Nanobody design against the NfuA 4Fe-4S-binding domain

The target is the 4Fe-4S-binding domain of NfuA, an iron-sulfur cluster biogenesis protein, from Actinomycetes.

Target sequence: MTIDQAQLEQLKQTLQADDYRLDVDVQGDSADVAIVAGPDACEECLVPKPLMQSMLAPVLGVQPDSIRLTYPTDKA

The binder is a 125-residue nanobody (VHH), numbered sequentially rather than by an antibody scheme.

Starting design: QVQLVESGGGLVQTGGSLRLSCAASGRTDSIYTMGWFRQAPGKEREFVSSINLVFGITFYANSVKGRFTISRDNAKNTVYLQMNSLKAEDTAVYYCAASTRPSLNRLLERRVSYWGQGTQVTVSS

Co-folded model of the target and the binder:
């Protein structure tokens, strides 16, 4: 599986502009992804998880349902 | 500079439908997100809906989900708000808004770069 580093960097910069940090760990055909909200981020304003998974999948070279996605609102 | 021009407002009975349009002109290639806010008399302006023009992702306020649909034309210069099952509480001035800032959030009022003039929607019994 091949990560698209340019698109991944673009996604990271887009999220950083709204004070999120994107943490990515690709393992074979799956990935662990966390989006961590900083103090100025709107935690409930992100796109829904299924859409984020669909956007991440081609960038990370995995299937959308193979992405374990953690949002800032998880465990609220 | 970007100019936003709303149209399609008016008077409609409860349960009726209206379709608002917002045409963008000028440096429209800089627009990342477009959306709608509304303000009823004596209330703060509130978010209604937005569409990310880069990814096509839509957001809706809870009060309008299932009743309103935001869409855009293929040229990305005009967005529409289809308002169905209108209620008295939908009465407000509806403002088109645009942001030039990349984002994966719904449109936030503090991020709006350009506002339209507003179009009145009045829902009567």
């Amino acid at each position: 599986m091949t990560i698209d580093q340019a698109q991944l960097e673009q996604l990271k910069q887009t999220l950083q502009a709204d004070d999120y940090r994107l943490d990515v760990d690709v393992q074979g055909d799956s990935a662990d992804v966390a989006i961590v909200a900083g103090p100025d981020a709107c935690e409930e304003c992100l796109v829904p998880k299924p859409l984020m998974q669909s956007m991440l999948a081609p960038v990370l070279g995995v299937q959308p349902d193979s992405i374990r996605l953690t949002y800032p609102t998880d465990k609220a | 500079q970007v100019q936003l021009v709303e149209s399609g407002g008016g008077l409609v009975q409860t349960g009726g439908s209206l379709r608002l349009s917002c045409a963008a002109s000028g440096r429209t290639d800089s627009i990342y997100t477009m959306g709608w806010f509304r303000q009823a008399p004596g209330k703060e302006r509130e978010f209604v809906s937005s569409i990310n023009l880069v990814f096509g992702i839509t957001f809706y306020a809870n009060s309008v989900k299932g009743r309103f649909t935001i869409s855009r034309d293929n040229a990305k210069n005009t967005v529409y708000l289809q308002m169905n099952s209108l209620k008295a509480e939908d009465t407000a001035v509806y403002y088109c808004a645009a942001s030039t800032r990349p984002s994966l959030n719904r449109l936030l009022e503090r991020r709006v770069s350009y506002w339209g003039q507003g179009t009145q929607v009045t829902v009567s019994s």

The target site spans a helix bearing Leu15 and Asp18, the strand residue Tyr20, a loop from Asp40 to Pro48, and a helix bearing Leu51, Met52 and Met55. The binder meets it with CDR2 and CDR3. All structures and binding effects here are computed by a model, not measured. Each mutant is built on the reference, the best design so far, and compared with it.

Mutant 1. Binder phenylalanine 59 goes to glutamate. This CDR2 ring rests on target Leu46 and Val47. In summary, the mutation is a predicted setback and is dropped. No reliable pose emerges, plausibly because a charged group is a poor partner for two hydrocarbon side chains.

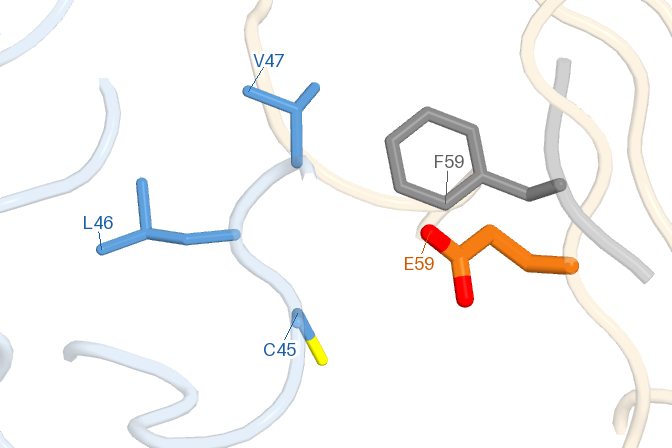
Phenylalanine 59 to glutamate near target Cys45, Leu46 and Val47, with the old side chain gray, the new one orange and target residues blue. Here and below, any dashes link polar atoms that lie close in one sampled model; the text counts only contacts that most of the models share.

Mutant 2. In CDR3, arginine 101 goes to tyrosine and leucine 108 to valine. Arg101 hydrogen-bonds to the backbone of target Ala17, and Leu108 grazes target Cys45. Carrying both, the binder is impaired in predicted binding, so the reference stays. The pose is uncertain, and neither mutation can be singled out.

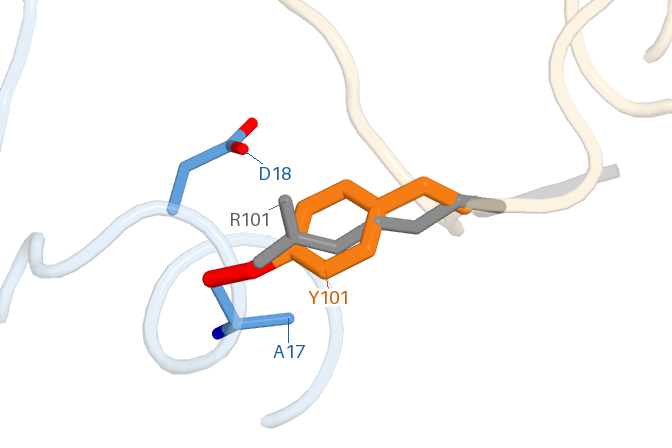
Arginine 101 to tyrosine, with target Ala17 and Asp18.

Mutant 3. Proline 102 goes to isoleucine and arginine 106 to leucine. Pro102 lightly touches target Thr14 and Asp18, while Arg106 lies against target Cys45 and shares a backbone hydrogen bond with it. This variant is expected to bind more weakly and is discarded. It has no dependable pose. Leucine could still make the backbone bond, so altered CDR3 shape is one possible cause.

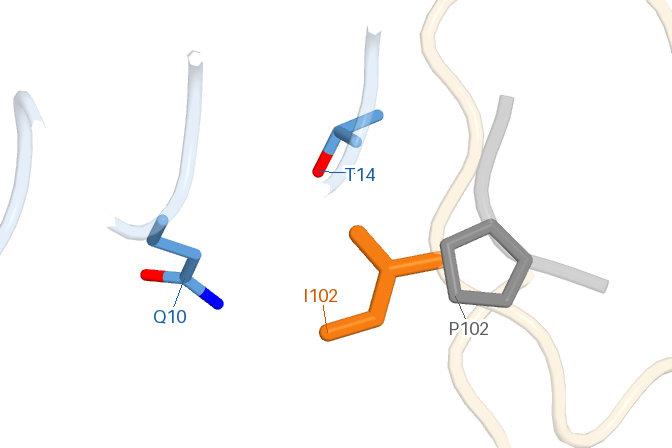
Proline 102 to isoleucine, with target Gln10 and Thr14.

Mutant 4. Serine 103 goes to alanine and leucine 104 to valine. Ser103 hydrogen-bonds to target Asp18. Leu104 nestles among target Leu15, Met52 and Met55, with a backbone hydrogen bond to Val47. The pair amounts to a predicted setback and is not kept. The model cannot place it reliably. Alanine lacks the hydroxyl and valine has less reach, and either could matter.

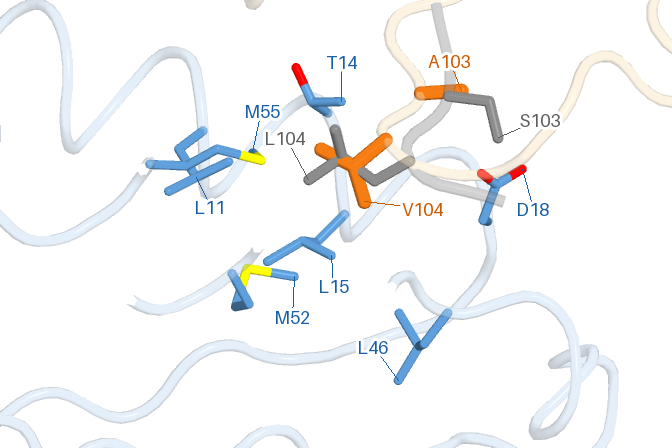
Serine 103 to alanine and leucine 104 to valine, with target Leu15, Asp18, Met52 and Met55.

Mutant 5. Serine 103, which hydrogen-bonds to target Asp18, goes to threonine. Carrying it, the binder is greatly improved in predicted binding and becomes the reference. Thr103 keeps the bond, and binder Asn105 now also lies against Asp18. The branched side chain may steady the loop while preserving the hydroxyl.

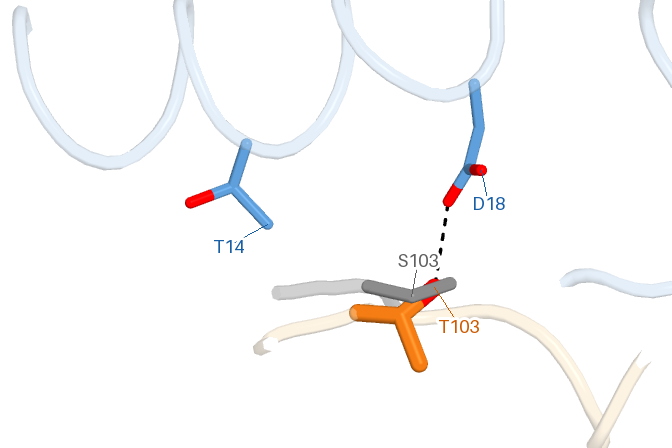
Serine 103 to threonine, with target Thr14 and Asp18.

Mutant 6. Phenylalanine 55 in CDR2 goes to valine and leucine 104 to tryptophan. Phe55 contacts target Met55, and Leu104 sits among target Leu15, Val47, Met52 and Met55. This variant is expected to bind far more weakly and is dropped. No trustworthy pose results. Valine may fall short of the methionine, or the double ring may crowd the pocket.

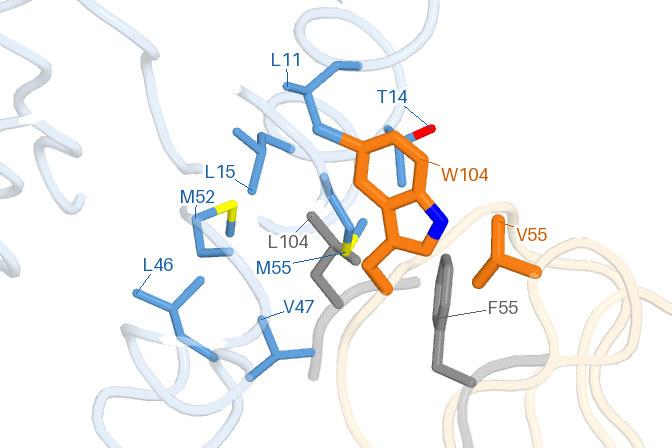
Phenylalanine 55 to valine and leucine 104 to tryptophan, with target Leu15, Val47, Met52 and Met55.

Mutant 7. Asparagine 105 goes to phenylalanine. Asn105 fits against target Asp18, Tyr20 and Cys45 and hydrogen-bonds to Tyr20. The prediction is a large setback, and the reference stands. The pose becomes uncertain, which suggests that this partly polar niche suits a small amide better than a bulky ring.

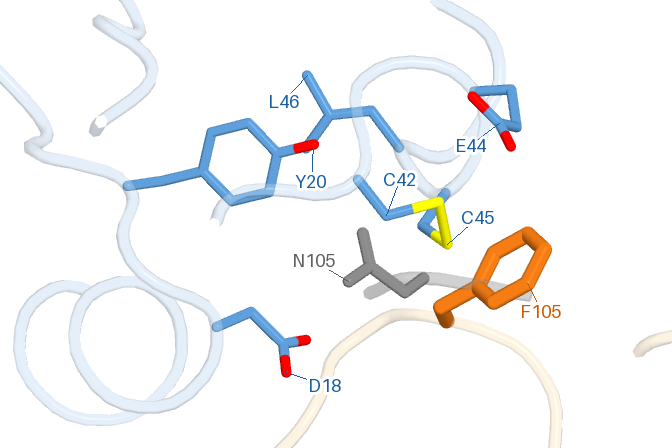
Asparagine 105 to phenylalanine, with target Asp18, Tyr20 and Cys45.

Mutant 8. Isoleucine 57 in CDR2 goes to valine and leucine 108 to arginine. Ile57 rests on target Pro48 and Leu51, and Leu108 on target Cys45. With these, the binder is much improved in predicted binding, and both mutations enter the reference. Val57 keeps the same partners, while Arg108 reaches Cys42 as well as Cys45. That extra reach may help, though the two effects are not separated.

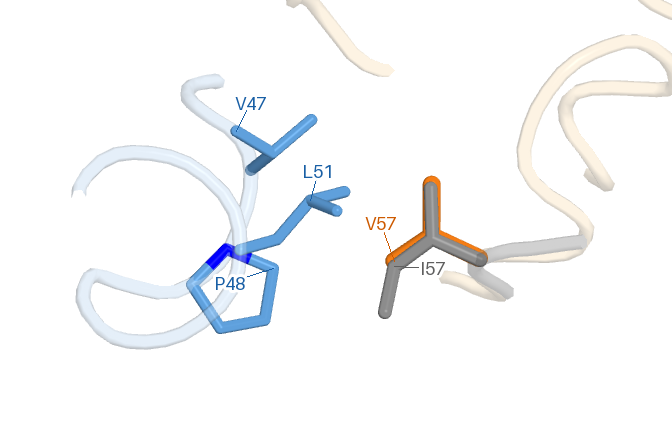
Isoleucine 57 to valine, with target Val47, Pro48 and Leu51.

Mutant 9. Leucine 104 goes to serine and arginine 106 to leucine. Leu104 occupies the pocket of target Leu15, Val47, Met52 and Met55, and Arg106 pairs with target Cys45. This variant is expected to bind much more weakly and is set aside. Its placement is unreliable. Serine probably leaves the nonpolar pocket unfilled, although Leu106 also features in mutant 3 and may share the blame.

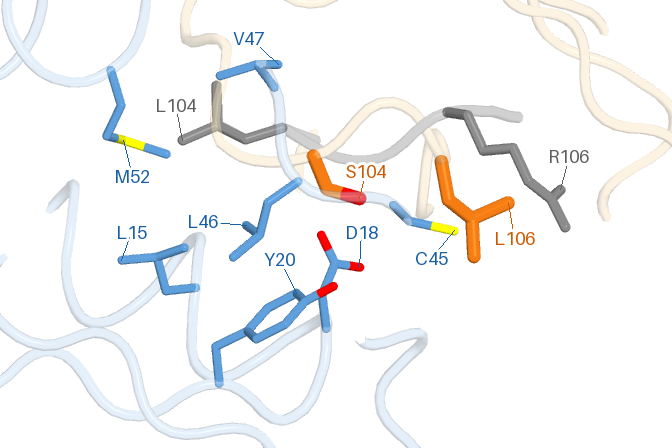
Leucine 104 to serine and arginine 106 to leucine, with target Leu15, Cys45, Val47 and Met52.

Mutant 10. Valine 57 goes back to isoleucine and asparagine 105 to tyrosine. Val57 touches target Pro48 and Leu51, and Asn105 lies against target Asp18 and Cys45 while bonding to Tyr20. The computed result is a large setback, so neither is kept. No clear pose forms. Earlier references accommodate Ile57, whereas a ring at 105 fares badly alone in mutant 7, making tyrosine the likelier cause.

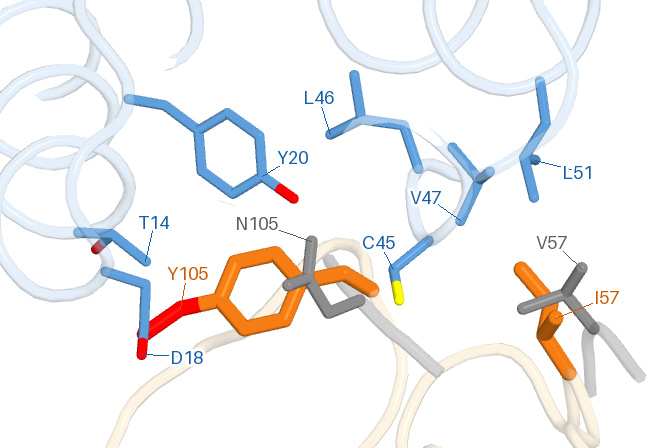
Valine 57 to isoleucine and asparagine 105 to tyrosine, with target Asp18, Tyr20, Cys45 and Leu51.

Mutant 11. Phenylalanine 55 goes to tryptophan and valine 57 to leucine. Phe55 contacts target Met55, and Val57 target Pro48 and Leu51. Carrying these, the binder is severely impaired in predicted binding, and the reference is unchanged. Trp55 touches Leu51 and Met55, while Leu57 keeps Pro48 and trades Leu51 for Val47. These still nonpolar contacts do not explain the loss.

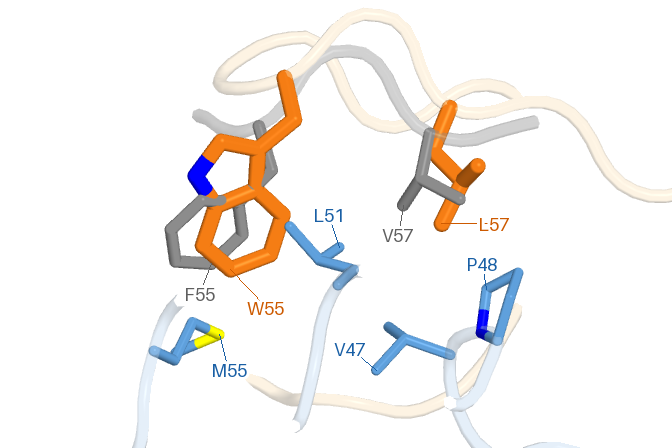
Phenylalanine 55 to tryptophan and valine 57 to leucine, with target Val47, Pro48, Leu51 and Met55.

Mutant 12. Arginine 108 goes to lysine and arginine 110 to threonine. Arg108 lies along target Cys42 and Cys45, and Arg110 brushes target Asp40. This variant is expected to bind far more weakly and is dropped. The model finds no convincing pose. Lysine lacks arginine's broad, flat tip, and threonine removes a positive charge near an acidic residue, so either may contribute.

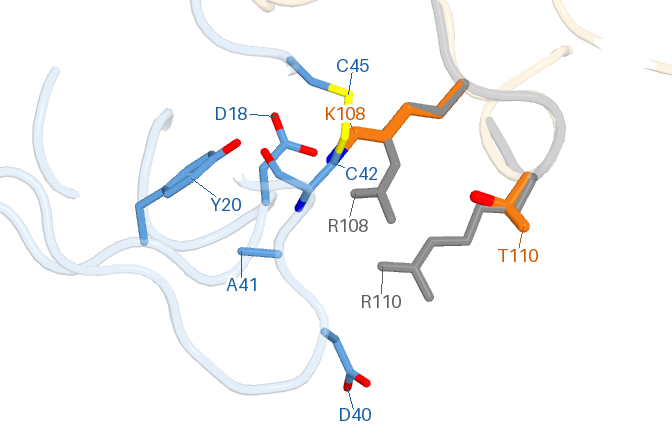
Arginine 108 to lysine and arginine 110 to threonine, overlaid on the reference pose, with target Asp40, Cys42 and Cys45.

Mutant 13. Valine 57 goes to isoleucine and arginine 108 to proline. Val57 meets target Pro48 and Leu51, and Arg108 target Cys42 and Cys45. Together they are a large predicted setback and are not retained. The pose is unresolved. Proline has little reach and restricts the backbone, which could distort CDR3, but the return to isoleucine may also cost something.

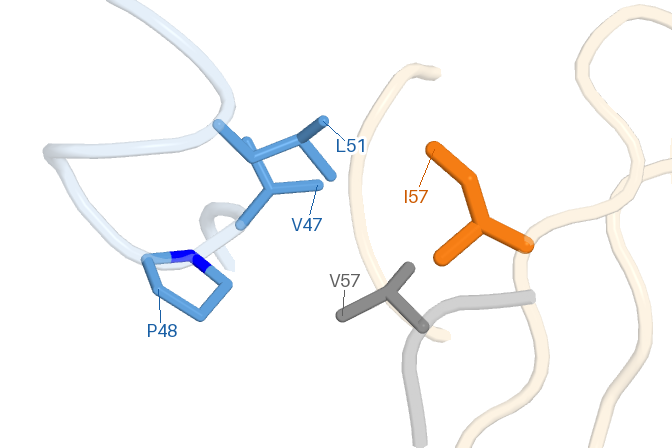
Valine 57 to isoleucine, with target Val47, Pro48 and Leu51.

Mutant 14. Phenylalanine 55 goes to methionine and arginine 108 to lysine. Phe55 leans on target Met55, and Arg108 on target Cys42 and Cys45. With both, the binder is strongly impaired in predicted binding, and the reference holds. The new methionine touches target Leu51 and Met55. Lys108 leaves the cysteines for a salt bridge with target Asp18, hinting that charge alone does not replace arginine, though the change at 55 may also count.

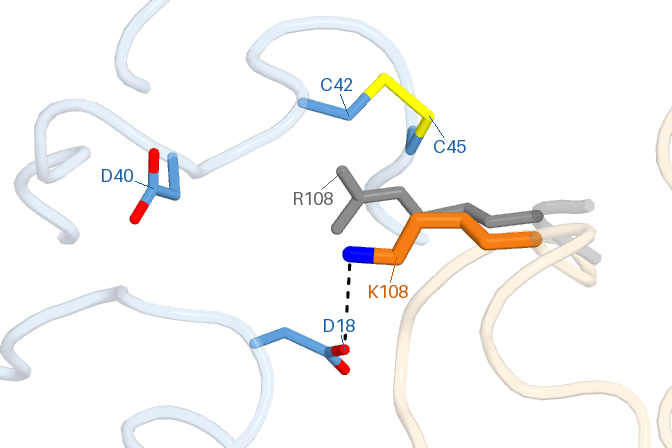
Arginine 108 to lysine, with target Asp18, Asp40, Cys42 and Cys45.

Mutant 15. Arginine 101 goes to glutamine and leucine 104 to tyrosine. Arg101 bonds to the backbone of target Ala17 and forms a salt bridge with Asp18. Leu104 sits among target Leu15, Val47, Met52 and Met55. This variant is expected to bind more strongly and becomes the reference. Gln101 makes no lasting contact, but binder Arg111 now rests on Ala17. Tyr104 keeps leucine's contacts, including the backbone bond to Val47, and adds target Leu11 and Thr14. A fuller pocket is a plausible reason, although tyrosine is not tested alone.

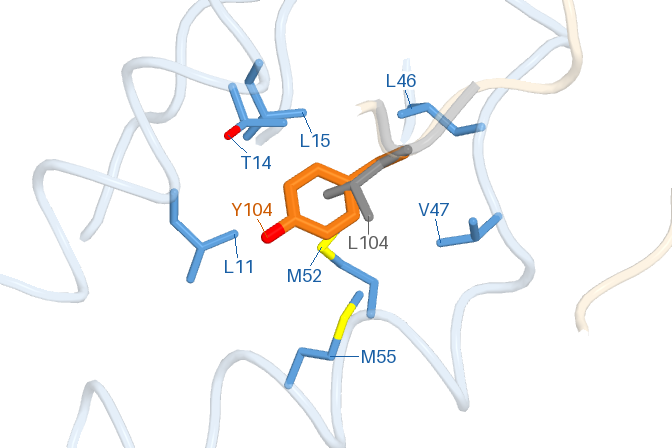
Leucine 104 to tyrosine, with target Leu11, Thr14, Leu15, Val47, Met52 and Met55.

Mutant 16. Arginine 110, which only skims target Ala17, Asp18 and Asp40, goes to methionine. The prediction is a large setback, and the mutation is dropped. Met110 has no stable target contact, and binder Tyr104 loses touch with target Met55. Positive charge near the two aspartates may matter more than the faint contacts imply.

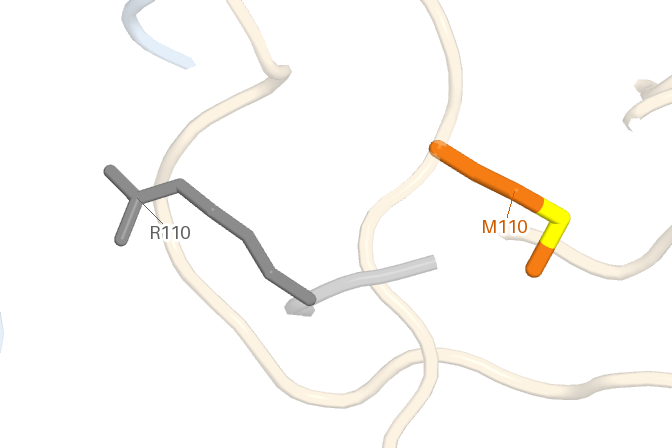
Arginine 110 to methionine, with the reference overlaid on the new pose and no target residue close enough to draw.

Mutant 17. Phenylalanine 59 goes to leucine and arginine 108 to histidine. Phe59 covers target Leu46 and Val47. Arg108 now hydrogen-bonds to the backbone of target Asp40 and touches Cys42. Carrying the pair, the binder is heavily impaired in predicted binding, so the reference remains. No secure pose appears. Both replacements are smaller and may fall short of their partners.

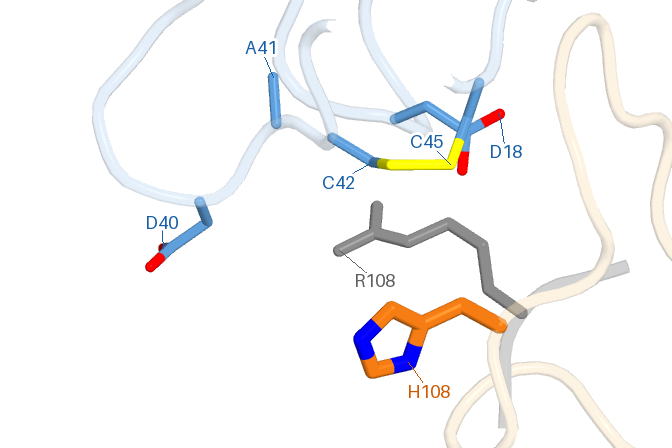
Arginine 108 to histidine, overlaid on the reference pose, with target Asp40, Cys42 and Cys45.

The best design is mutant 15, which carries Val57, Gln101, Thr103, Tyr104 and Arg108. Its interface is modelled with confidence, and its predicted binding is far stronger than that of the starting design.

Final design: QVQLVESGGGLVQTGGSLRLSCAASGRTDSIYTMGWFRQAPGKEREFVSSINLVFGVTFYANSVKGRFTISRDNAKNTVYLQMNSLKAEDTAVYYCAASTQPTYNRLRERRVSYWGQGTQVTVSS

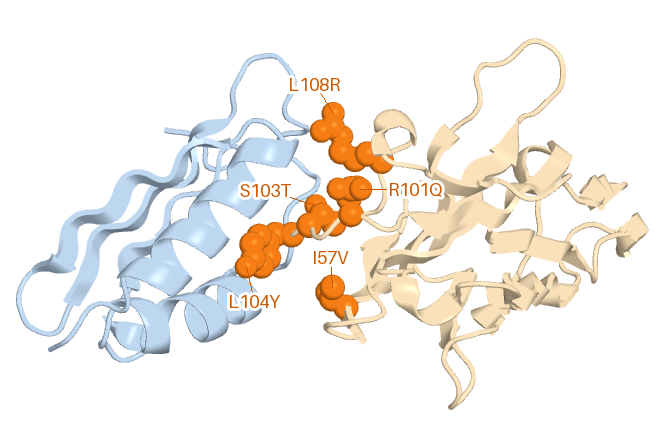
The final complex, with the target pale blue, the binder pale orange and side chains that differ from the start as orange spheres.

For this target, the predictions favor a CDR3 that combines pocket filling with polar contacts. Binder Tyr104 fills the largely nonpolar pocket between the target's helices, Thr103 offers a hydroxyl to target Asp18, and the small amide of Asn105 bonds to target Tyr20. The backbones of binder positions 104 and 106 pair with target Val47 and Cys45. Arginine is favored at 108 for reaching target Asp40 and Cys42, and at 110 despite little direct contact. Binder Arg111, never varied, forms a salt bridge with Asp18. In CDR2, the nonpolar Phe55, Val57 and Phe59 cover target Leu46 to Pro48, Leu51 and Met55.

The clearest things to avoid, each predicted from a single mutation, are glutamate at binder position 59, phenylalanine at 105 and methionine at 110. Paired mutations give more tentative warnings against valine, serine or tryptophan at 104, tyrosine at 105, leucine at 106, and replacing Phe55 or Arg108.